# Antibody recognition of a RelE toxin surface

A methionine sits on a short helical turn of the addiction module toxin RelE from *Rodentibacter*, just past a pair of aspartates and beside an arginine. This mixture of hydrophobic and charged surface was the target for an antibody Fv.

Target sequence: MSWRQSLAWNIKFLPSAVKEFKKLDKTTSARIFSYLREVAKLDDPTMRGKGLTGNLAGYWRYRIGDYRVITQLQNGEMIITVIKINHRSKVYEKV

Starting design: VH: EVQLVESGGGLVQPGGSLRLSCAASGFTVSSRKMHWVRQAPGKGLEWVAYIFDGYGGISYADSVKGRFTISADTSKNTAYLQMNSLRAEDTAVYYCAREDRGMLFSLAYWGQGTLVTVSS VL: DIQMTQSPSSLSASVGDRVTITCRASQSIGNYLAWYQQKPGKAPKLLIYSATTLLSGVPSRFSGSRSGTDFTLTISSLQPEDFATYYCQQGNGSSRRYTFGQGTKVEIK

The two are predicted to dock like this:
Amino acid sequence: MSWRQSLAWNIKFLPSAVKEFKKLDKTTSARIFSYLREVAKLDDPTMRGKGLTGNLAGYWRYRIGDYRVITQLQNGEMIITVIKINHRSKVYEKV
Amino acid sequence: EVQLVESGGGLVQPGGSLRLSCAASGFTVSSRKMHWVRQAPGKGLEWVAYIFDGYGGISYADSVKGRFTISADTSKNTAYLQMNSLRAEDTAVYYCAREDRGMLFSLAYWGQGTLVTVSS
Amino acid sequence: DIQMTQSPSSLSASVGDRVTITCRASQSIGNYLAWYQQKPGKAPKLLIYSATTLLSGVPSRFSGSRSGTDFTLTISSLQPEDFATYYCQQGNGSSRRYTFGQGTKVEIK
Repeated sequence: MSWRQSLAWNIKFLPSAVKEFKKLDKTTSARIFSYLREVAKLDDPTMRGKGLTGNLAGYWRYRIGDYRVITQLQNGEMIITVIKINHRSKVYEKV
Repeated sequence: EVQLVESGGGLVQPGGSLRLSCAASGFTVSSRKMHWVRQAPGKGLEWVAYIFDGYGGISYADSVKGRFTISADTSKNTAYLQMNSLRAEDTAVYYCAREDRGMLFSLAYWGQGTLVTVSS
Repeated sequence: DIQMTQSPSSLSASVGDRVTITCRASQSIGNYLAWYQQKPGKAPKLLIYSATTLLSGVPSRFSGSRSGTDFTLTISSLQPEDFATYYCQQGNGSSRRYTFGQGTKVEIK
């Protein structure tokens, strides 16, 4: 079978990440989503971005301009779950 | 259906060079992370390197960095390990292994191994 | 680098015994821990990935668990074919490097 794109990773957003995504202007949200779709086409989404350490070990972070997108990669199911979208200037955000 | 066949092992003097091959079948070598893992006689497993040629990703263990070069040739569906400046401690069975989709950071398929002996 | 400390180095057990092998990571690696079985003269065989998920075709007597940076492989009722050396392995570091534990030889007696 020659259709490799049928085996791409699926992208999902946590409800809180959906709220963060909707607050972005259209240009920024389009750039972020376009980037994530390209990552989802990779056989291995960890070939881009950076693995987090410490208390966030196991999460994967992608950089799109001034934004950082924190994800969880669900092996077996091949799902990329967007957990958080942070602007670079919000290093110490309140929860 | 997935097969990995290593070749190119043999006896070499310290300071010498050797190139290992991992012929793949049942998948395209550039579509997966391809690994080399070695095992010295009577010892445990030691990861050596990987390549994900379709993305250009390469990583080496510190013990071989600067001496070994991993590569792949999609037209021959083969991964390679060029070993230079060989030392006695490089003596091992060298396995080729493949990481699988959805099993990230895990080596699902292995070849039979090829023996490299570095003897002064 | 992330070190994987595996224990014990060897053990002897009878058929039917519950066997437990542990592996400790020197820092957090999430759930990205694999277990392998290797029999003499053969390549390793993947048993468990993502700390707890059995590969298809692996007998259900094998299980994996995680508590923080401590990982356990359990064989609930040891069988004669389980005589082998077992390795843990991680690859979820920002350095993109992979590390094996030292191995545990299981002898059936």

All structures and binding effects described here were predicted, and none was measured. Numbering is sequential along each chain. Antibody residues are marked VH or VL, and unmarked residues belong to the target. Each variant was built on and compared with the best design so far, called the working design.

## 1. VH 28 and 104

VH T28D + VH L104N was predicted to be severely damaging. VH L104, in CDR-H3, had rested against W9, D44, L73 and N75, whereas VH T28 had no steady contact. The variant could not be placed reliably. A polar amide probably suited this partly hydrophobic patch poorly, although the changes were not separated.

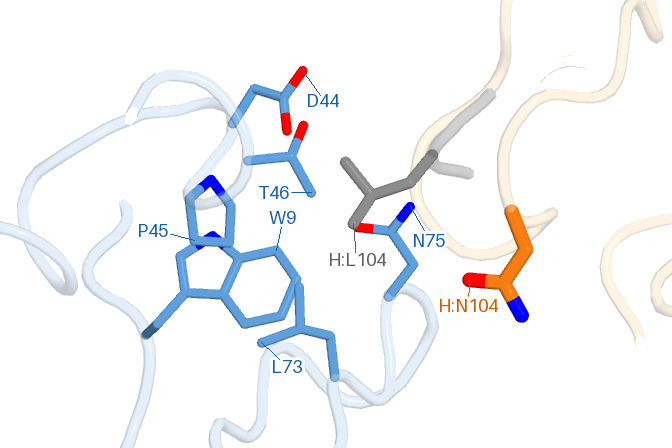
VH L104N is shown near target W9, L73 and N75, with the old side chain gray, the new one orange and target residues blue. Dashes in these pictures mark polar contacts in a single prediction; the description keeps to bonds found in a majority of the models.

## 2. VL 32 and 92

With VL Y32V + VL N92S, the modelled interaction got weaker. VL Y32, in CDR-L1, had covered G58 and hydrogen-bonded to the L73 backbone, while VL N92 only grazed G58 and W60. The new pose was uncertain, but valine lacks tyrosine's reach and hydroxyl.

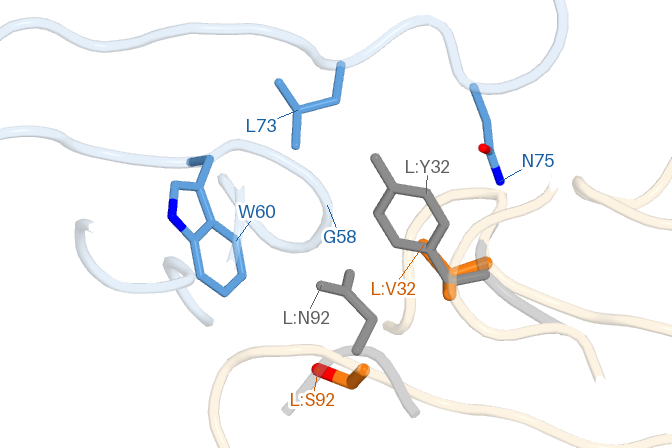
VL Y32V + VL N92S appears beside target G58, W60, L73 and N75.

## 3. VH 32 and 101, VL 28

VH R32D + VH R101Y + VL S28D was predicted to bind far worse. Both arginines had formed salt bridges with D43, and VH R101 also engaged M78 and the L7 backbone. VL S28 was peripheral. No dependable pose emerged, plausibly because D43 lost its positive partners and faced another carboxylate.

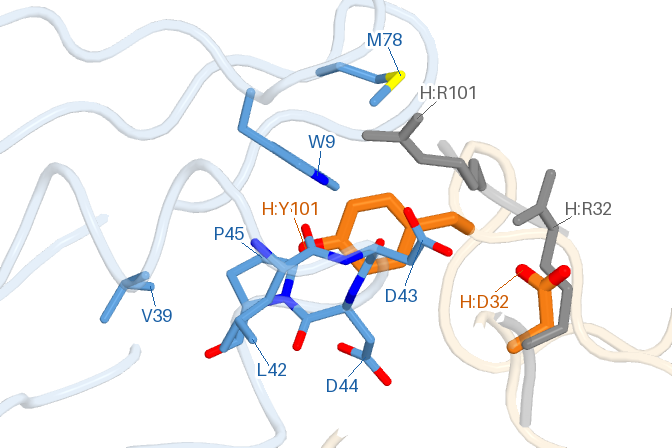
VH R32D + VH R101Y is overlaid on the earlier pose near target D43, D44 and M78.

## 4. VH 31, VL 29

VH S31A + VL I29L was predicted to be harmful. The original residues had merely brushed D43 and A57, respectively, yet the variant had no convincing placement. The contacts did not explain this result.

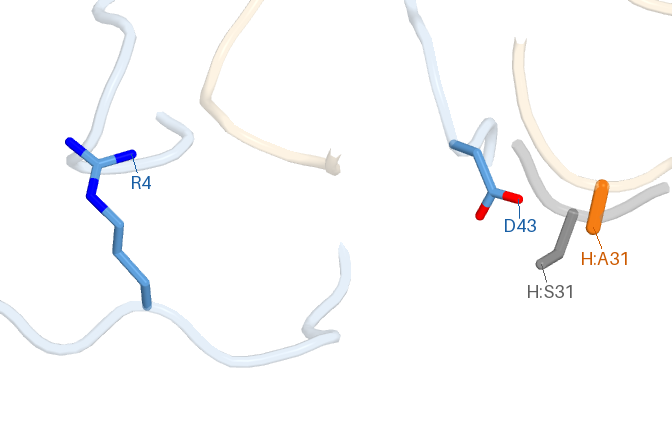
VH S31A is shown with target R4 and D43.

## 5. VH 52, 55 and 58

VH F52N + VH Y55E + VH I58T was predicted to be tolerated, with binding about unchanged, and was not retained. In CDR-H2, VH N52 kept the M47 contact but exchanged packing against D44 for a hydrogen bond to the T46 backbone. VH E55 left L42 for R48 and the backbones of M47 and G49, while VH 58 still had no steady partner. Gains and losses apparently balanced.

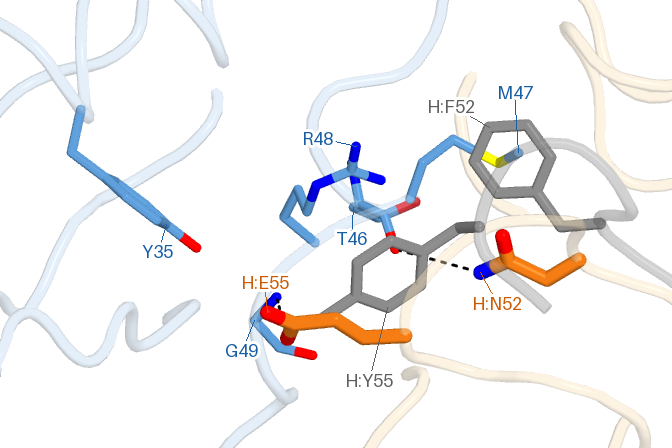
VH F52N + VH Y55E appears near target T46, M47, R48 and G49, with the old binder overlaid on the new pose.

## 6. VH 52, VL 28

VH F52Y + VL S28R was predicted to be advantageous and became the working design. VH Y52 stayed against M47 and gained a hydrogen bond to the D43 backbone, while VL R28 only skimmed G54, N55 and A57. The added hydroxyl offered a plausible explanation, though it was not tested alone.

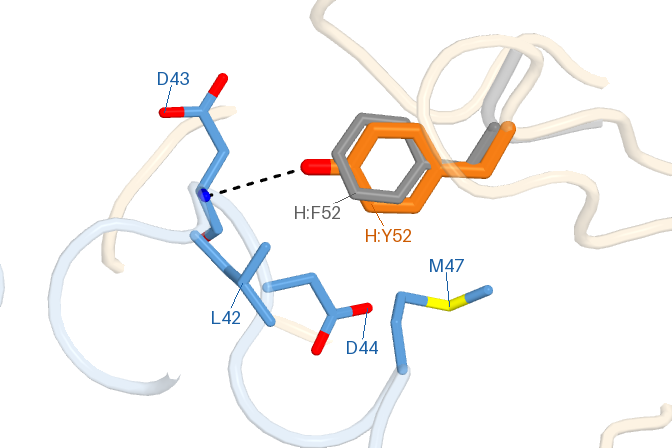
VH F52Y is drawn beside target D43, D44 and M47.

## 7. VH 104, VL 96

The modelled interaction got much weaker with VH L104N + VL R96N. The leucine had nestled among W9, D44, P45 and N75, and the CDR-L3 arginine had hydrogen-bonded to the T46 backbone. As in variant 1, no reliable pose remained, strengthening the suspicion that VH 104 needed hydrophobic character.

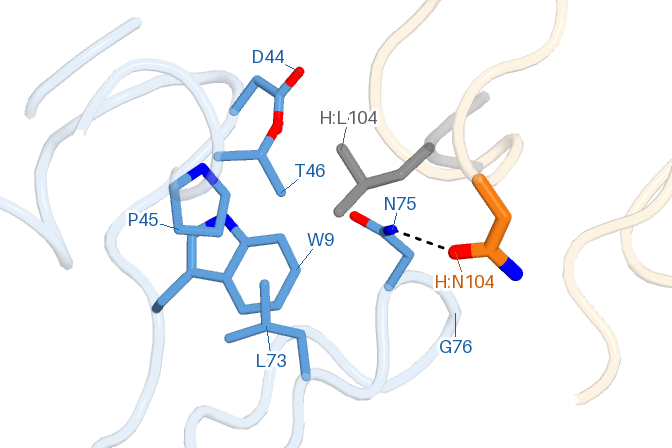
VH L104N is shown among target W9, D44, P45 and N75.

## 8. VH 101 and 102, VL 92

VH R101K + VH G102F + VL N92S was predicted to be very harmful. VH R101 had linked L7, D43 and M78, and VH G102 had bonded backbone to backbone with G76. VL N92 made only glancing contact. Lysine keeps the charge but lacks arginine's broad hydrogen-bonding group, and phenylalanine may have crowded the loop. Without a trustworthy pose, both explanations remained tentative.

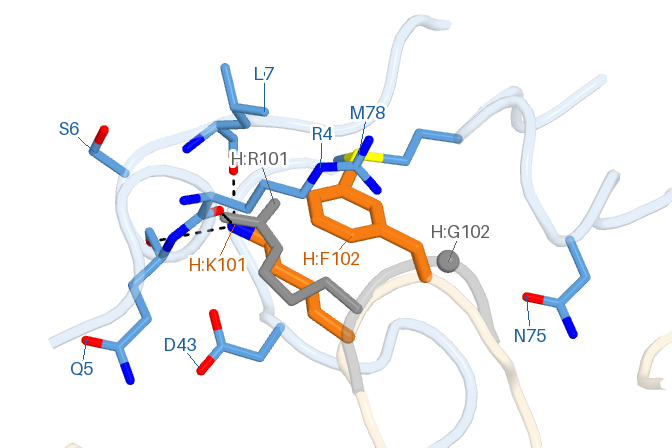
VH R101K + VH G102F appears near target L7, D43, N75 and M78.

## 9. VH 32, VL 32

VH R32K + VL Y32F was predicted to bind better and was carried forward. VH K32 preserved the salt bridge to D43, while VL F32 lost the hydrogen bond to L73 and made only light contact. Elsewhere, VL R28 settled against G54 and VL R96 released the T46 backbone. These exchanges did not clearly explain the gain.

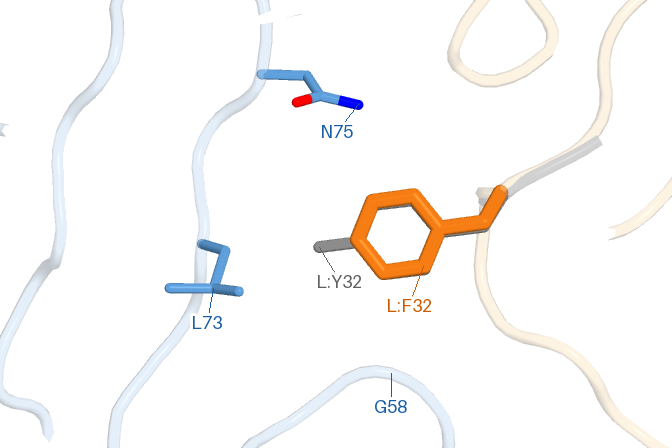
VL Y32F is shown with target G58, L73 and N75.

## 10. VH 55 and 105

VH Y55F + VH F105Y was predicted to be damaging. VH F55 still lay against L42, but VH Y105, in CDR-H3, replaced packing against T46 with a hydrogen bond. That bond may not have repaid the cost of stripping water from the hydroxyl, although the change at VH 55 could also have contributed.

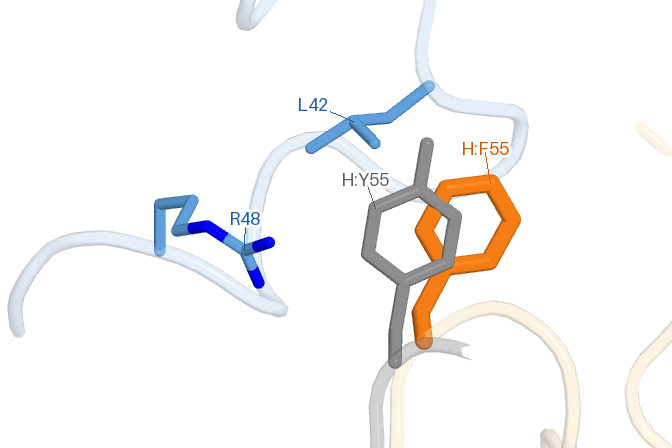
VH Y55F is drawn with target L42 and R48.

## 11. VH 102, VL 93

VH G102S + VL G93A was predicted to bind worse. VH S102 kept the backbone bond to G76 and reached M78, and VL A93 pressed against T46 and W60, while VL R28 lost its packing against G54. Despite the added contacts, the loops may have fitted better with glycine's small size and conformational freedom.

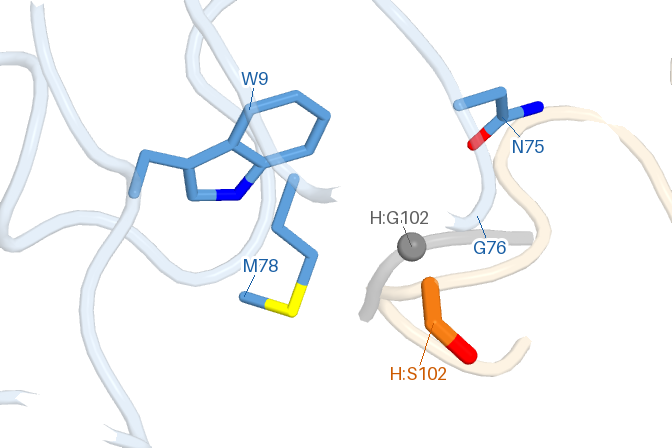
VH G102S appears beside target W9, G76 and M78.

## 12. VH 52, VL 50

With VH Y52W + VL S50G, the modelled interaction got far weaker. VH W52 spread over D43, D44 and M47 but lost the bond to the D43 backbone. In CDR-L2, VL G50 gave up serine's hydrogen bond to N75. Either lost hydroxyl, or the indole's bulk, could have been responsible.

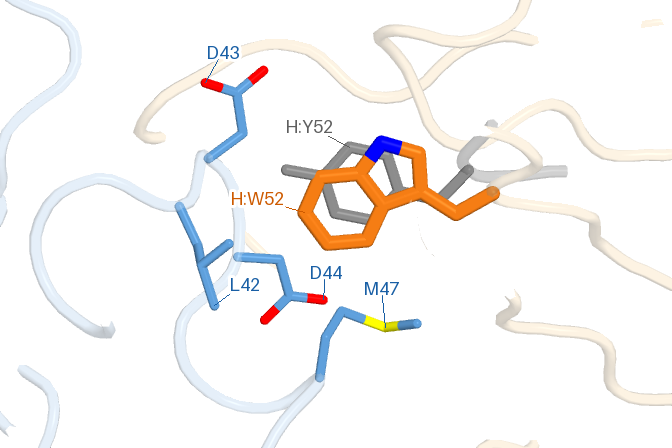
VH Y52W is shown against target D43, D44 and M47.

## 13. VH 32 and 52, VL 28

VH K32R + VH Y52N + VL R28S was predicted to be strongly damaging. VH R32 still paired with D43, but VH N52 retained only the M47 contact, and VL S28 lost close packing against G54. Because all three residues had been present in the tolerated variant 5, the drop probably reflected the undoing of later gains.

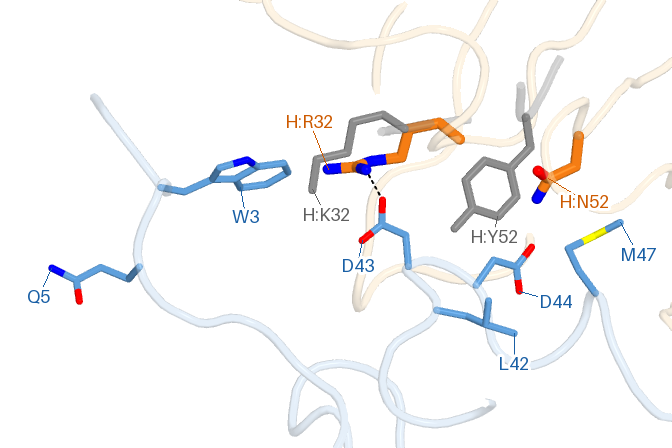
VH K32R + VH Y52N is drawn near target D43, D44 and M47.

## 14. VH 55, VL 91 and 92

VH Y55E + VL G91I + VL N92D was predicted to be helpful and became the working design. VH E55 traded packing against L42 for a salt bridge with R48. Neither new VL residue contacted the target steadily, but VH K32, VH L104 and VH F105 gained packing against D43, P45 and W60, respectively, while VL contacts with G54 and G76 lapsed. Charge pairing probably helped, perhaps alongside a reshaped CDR-L3.

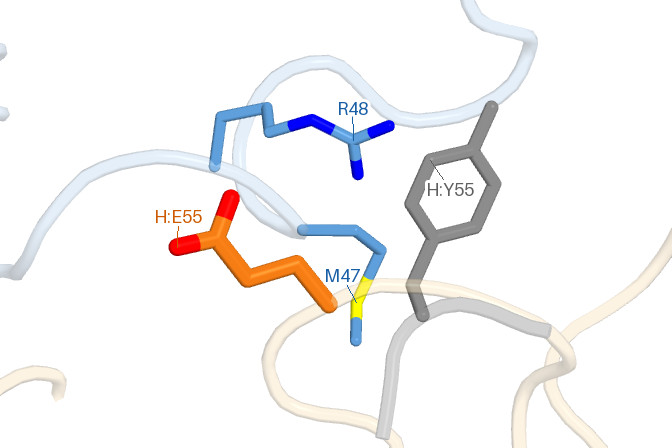
VH Y55E appears with target M47 and R48, with the old binder overlaid on the new pose.

## 15. VH 50, 52 and 57

VH Y50D + VH Y52V + VH G57I was predicted to bind much worse. Both tyrosines had leaned on M47, with VH G57 at its edge. The variant's placement was unresolved. Aromatic rings suit methionine's polarizable sulfur, and a carboxylate and a short branched side chain were probably poor substitutes.

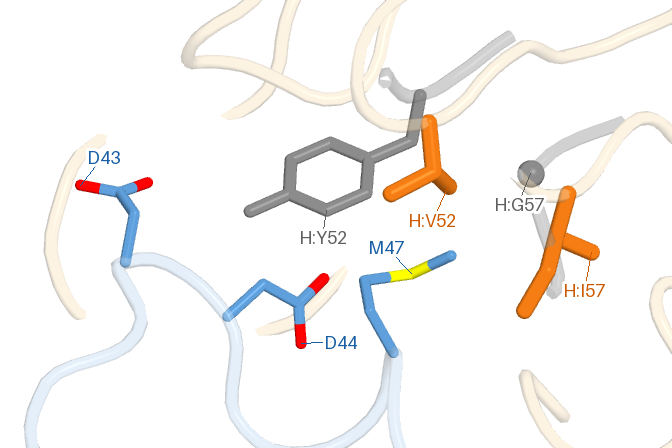
VH Y52V + VH G57I is overlaid on the earlier pose beside target D43, D44 and M47.

## 16. VH 102, VL 28 and 96

VH G102D + VL R28K + VL R96E was predicted to be highly damaging. VH G102 had bonded to G76, VL R28 had touched N55, and VL R96 had hydrogen-bonded to the T46 and G49 backbones. No secure pose emerged. A glutamate side chain cannot replace arginine as a donor to backbone carbonyls, and aspartate may have disturbed CDR-H3.

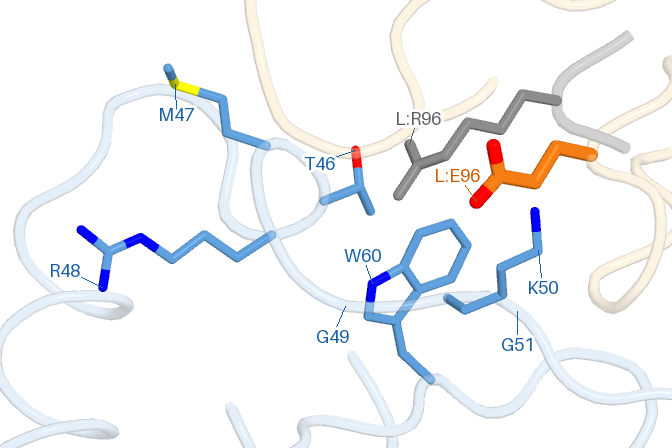
VL R96E is shown near target T46, M47, G49 and W60.

## What the predictions favored

Variant 14 was the best design overall. It was predicted to bind far better than the start, with moderate confidence in the modelled interface. It carried VH R32K + VH F52Y + VH Y55E + VL S28R + VL Y32F + VL G91I + VL N92D.

Final design: VH: EVQLVESGGGLVQPGGSLRLSCAASGFTVSSKKMHWVRQAPGKGLEWVAYIYDGEGGISYADSVKGRFTISADTSKNTAYLQMNSLRAEDTAVYYCAREDRGMLFSLAYWGQGTLVTVSS VL: DIQMTQSPSSLSASVGDRVTITCRASQRIGNFLAWYQQKPGKAPKLLIYSATTLLSGVPSRFSGSRSGTDFTLTISSLQPEDFATYYCQQIDGSSRRYTFGQGTKVEIK

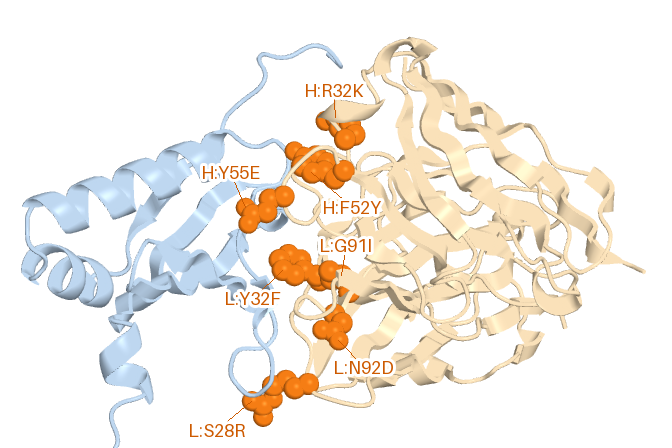
The final complex is shown with the target pale blue, the binder pale orange and side chains that differ from the start as orange spheres.

Because changes always came in groups, individual preferences remained inferences. The predictions favored complementary charges: lysine at VH 32 and arginine at VH 101 facing D43, the unvaried VH K33 facing D44, and glutamate at VH 55 facing R48. They favored tyrosines at VH 50 and VH 52 around M47, leucine at VH 104 beside W9 and P45, and phenylalanine at VH 105 against T46 and W60. Hydrogen bonds from VL R96 to the T46 and G49 backbones, and from VL S50 to N75, completed the pattern.

The predictions argued against acidic residues facing D43, a polar replacement for VH L104, removal of the rings around M47 and loss of VL R96. They also favored leaving VH 102 and VL 93 as glycines, even where larger side chains added contacts.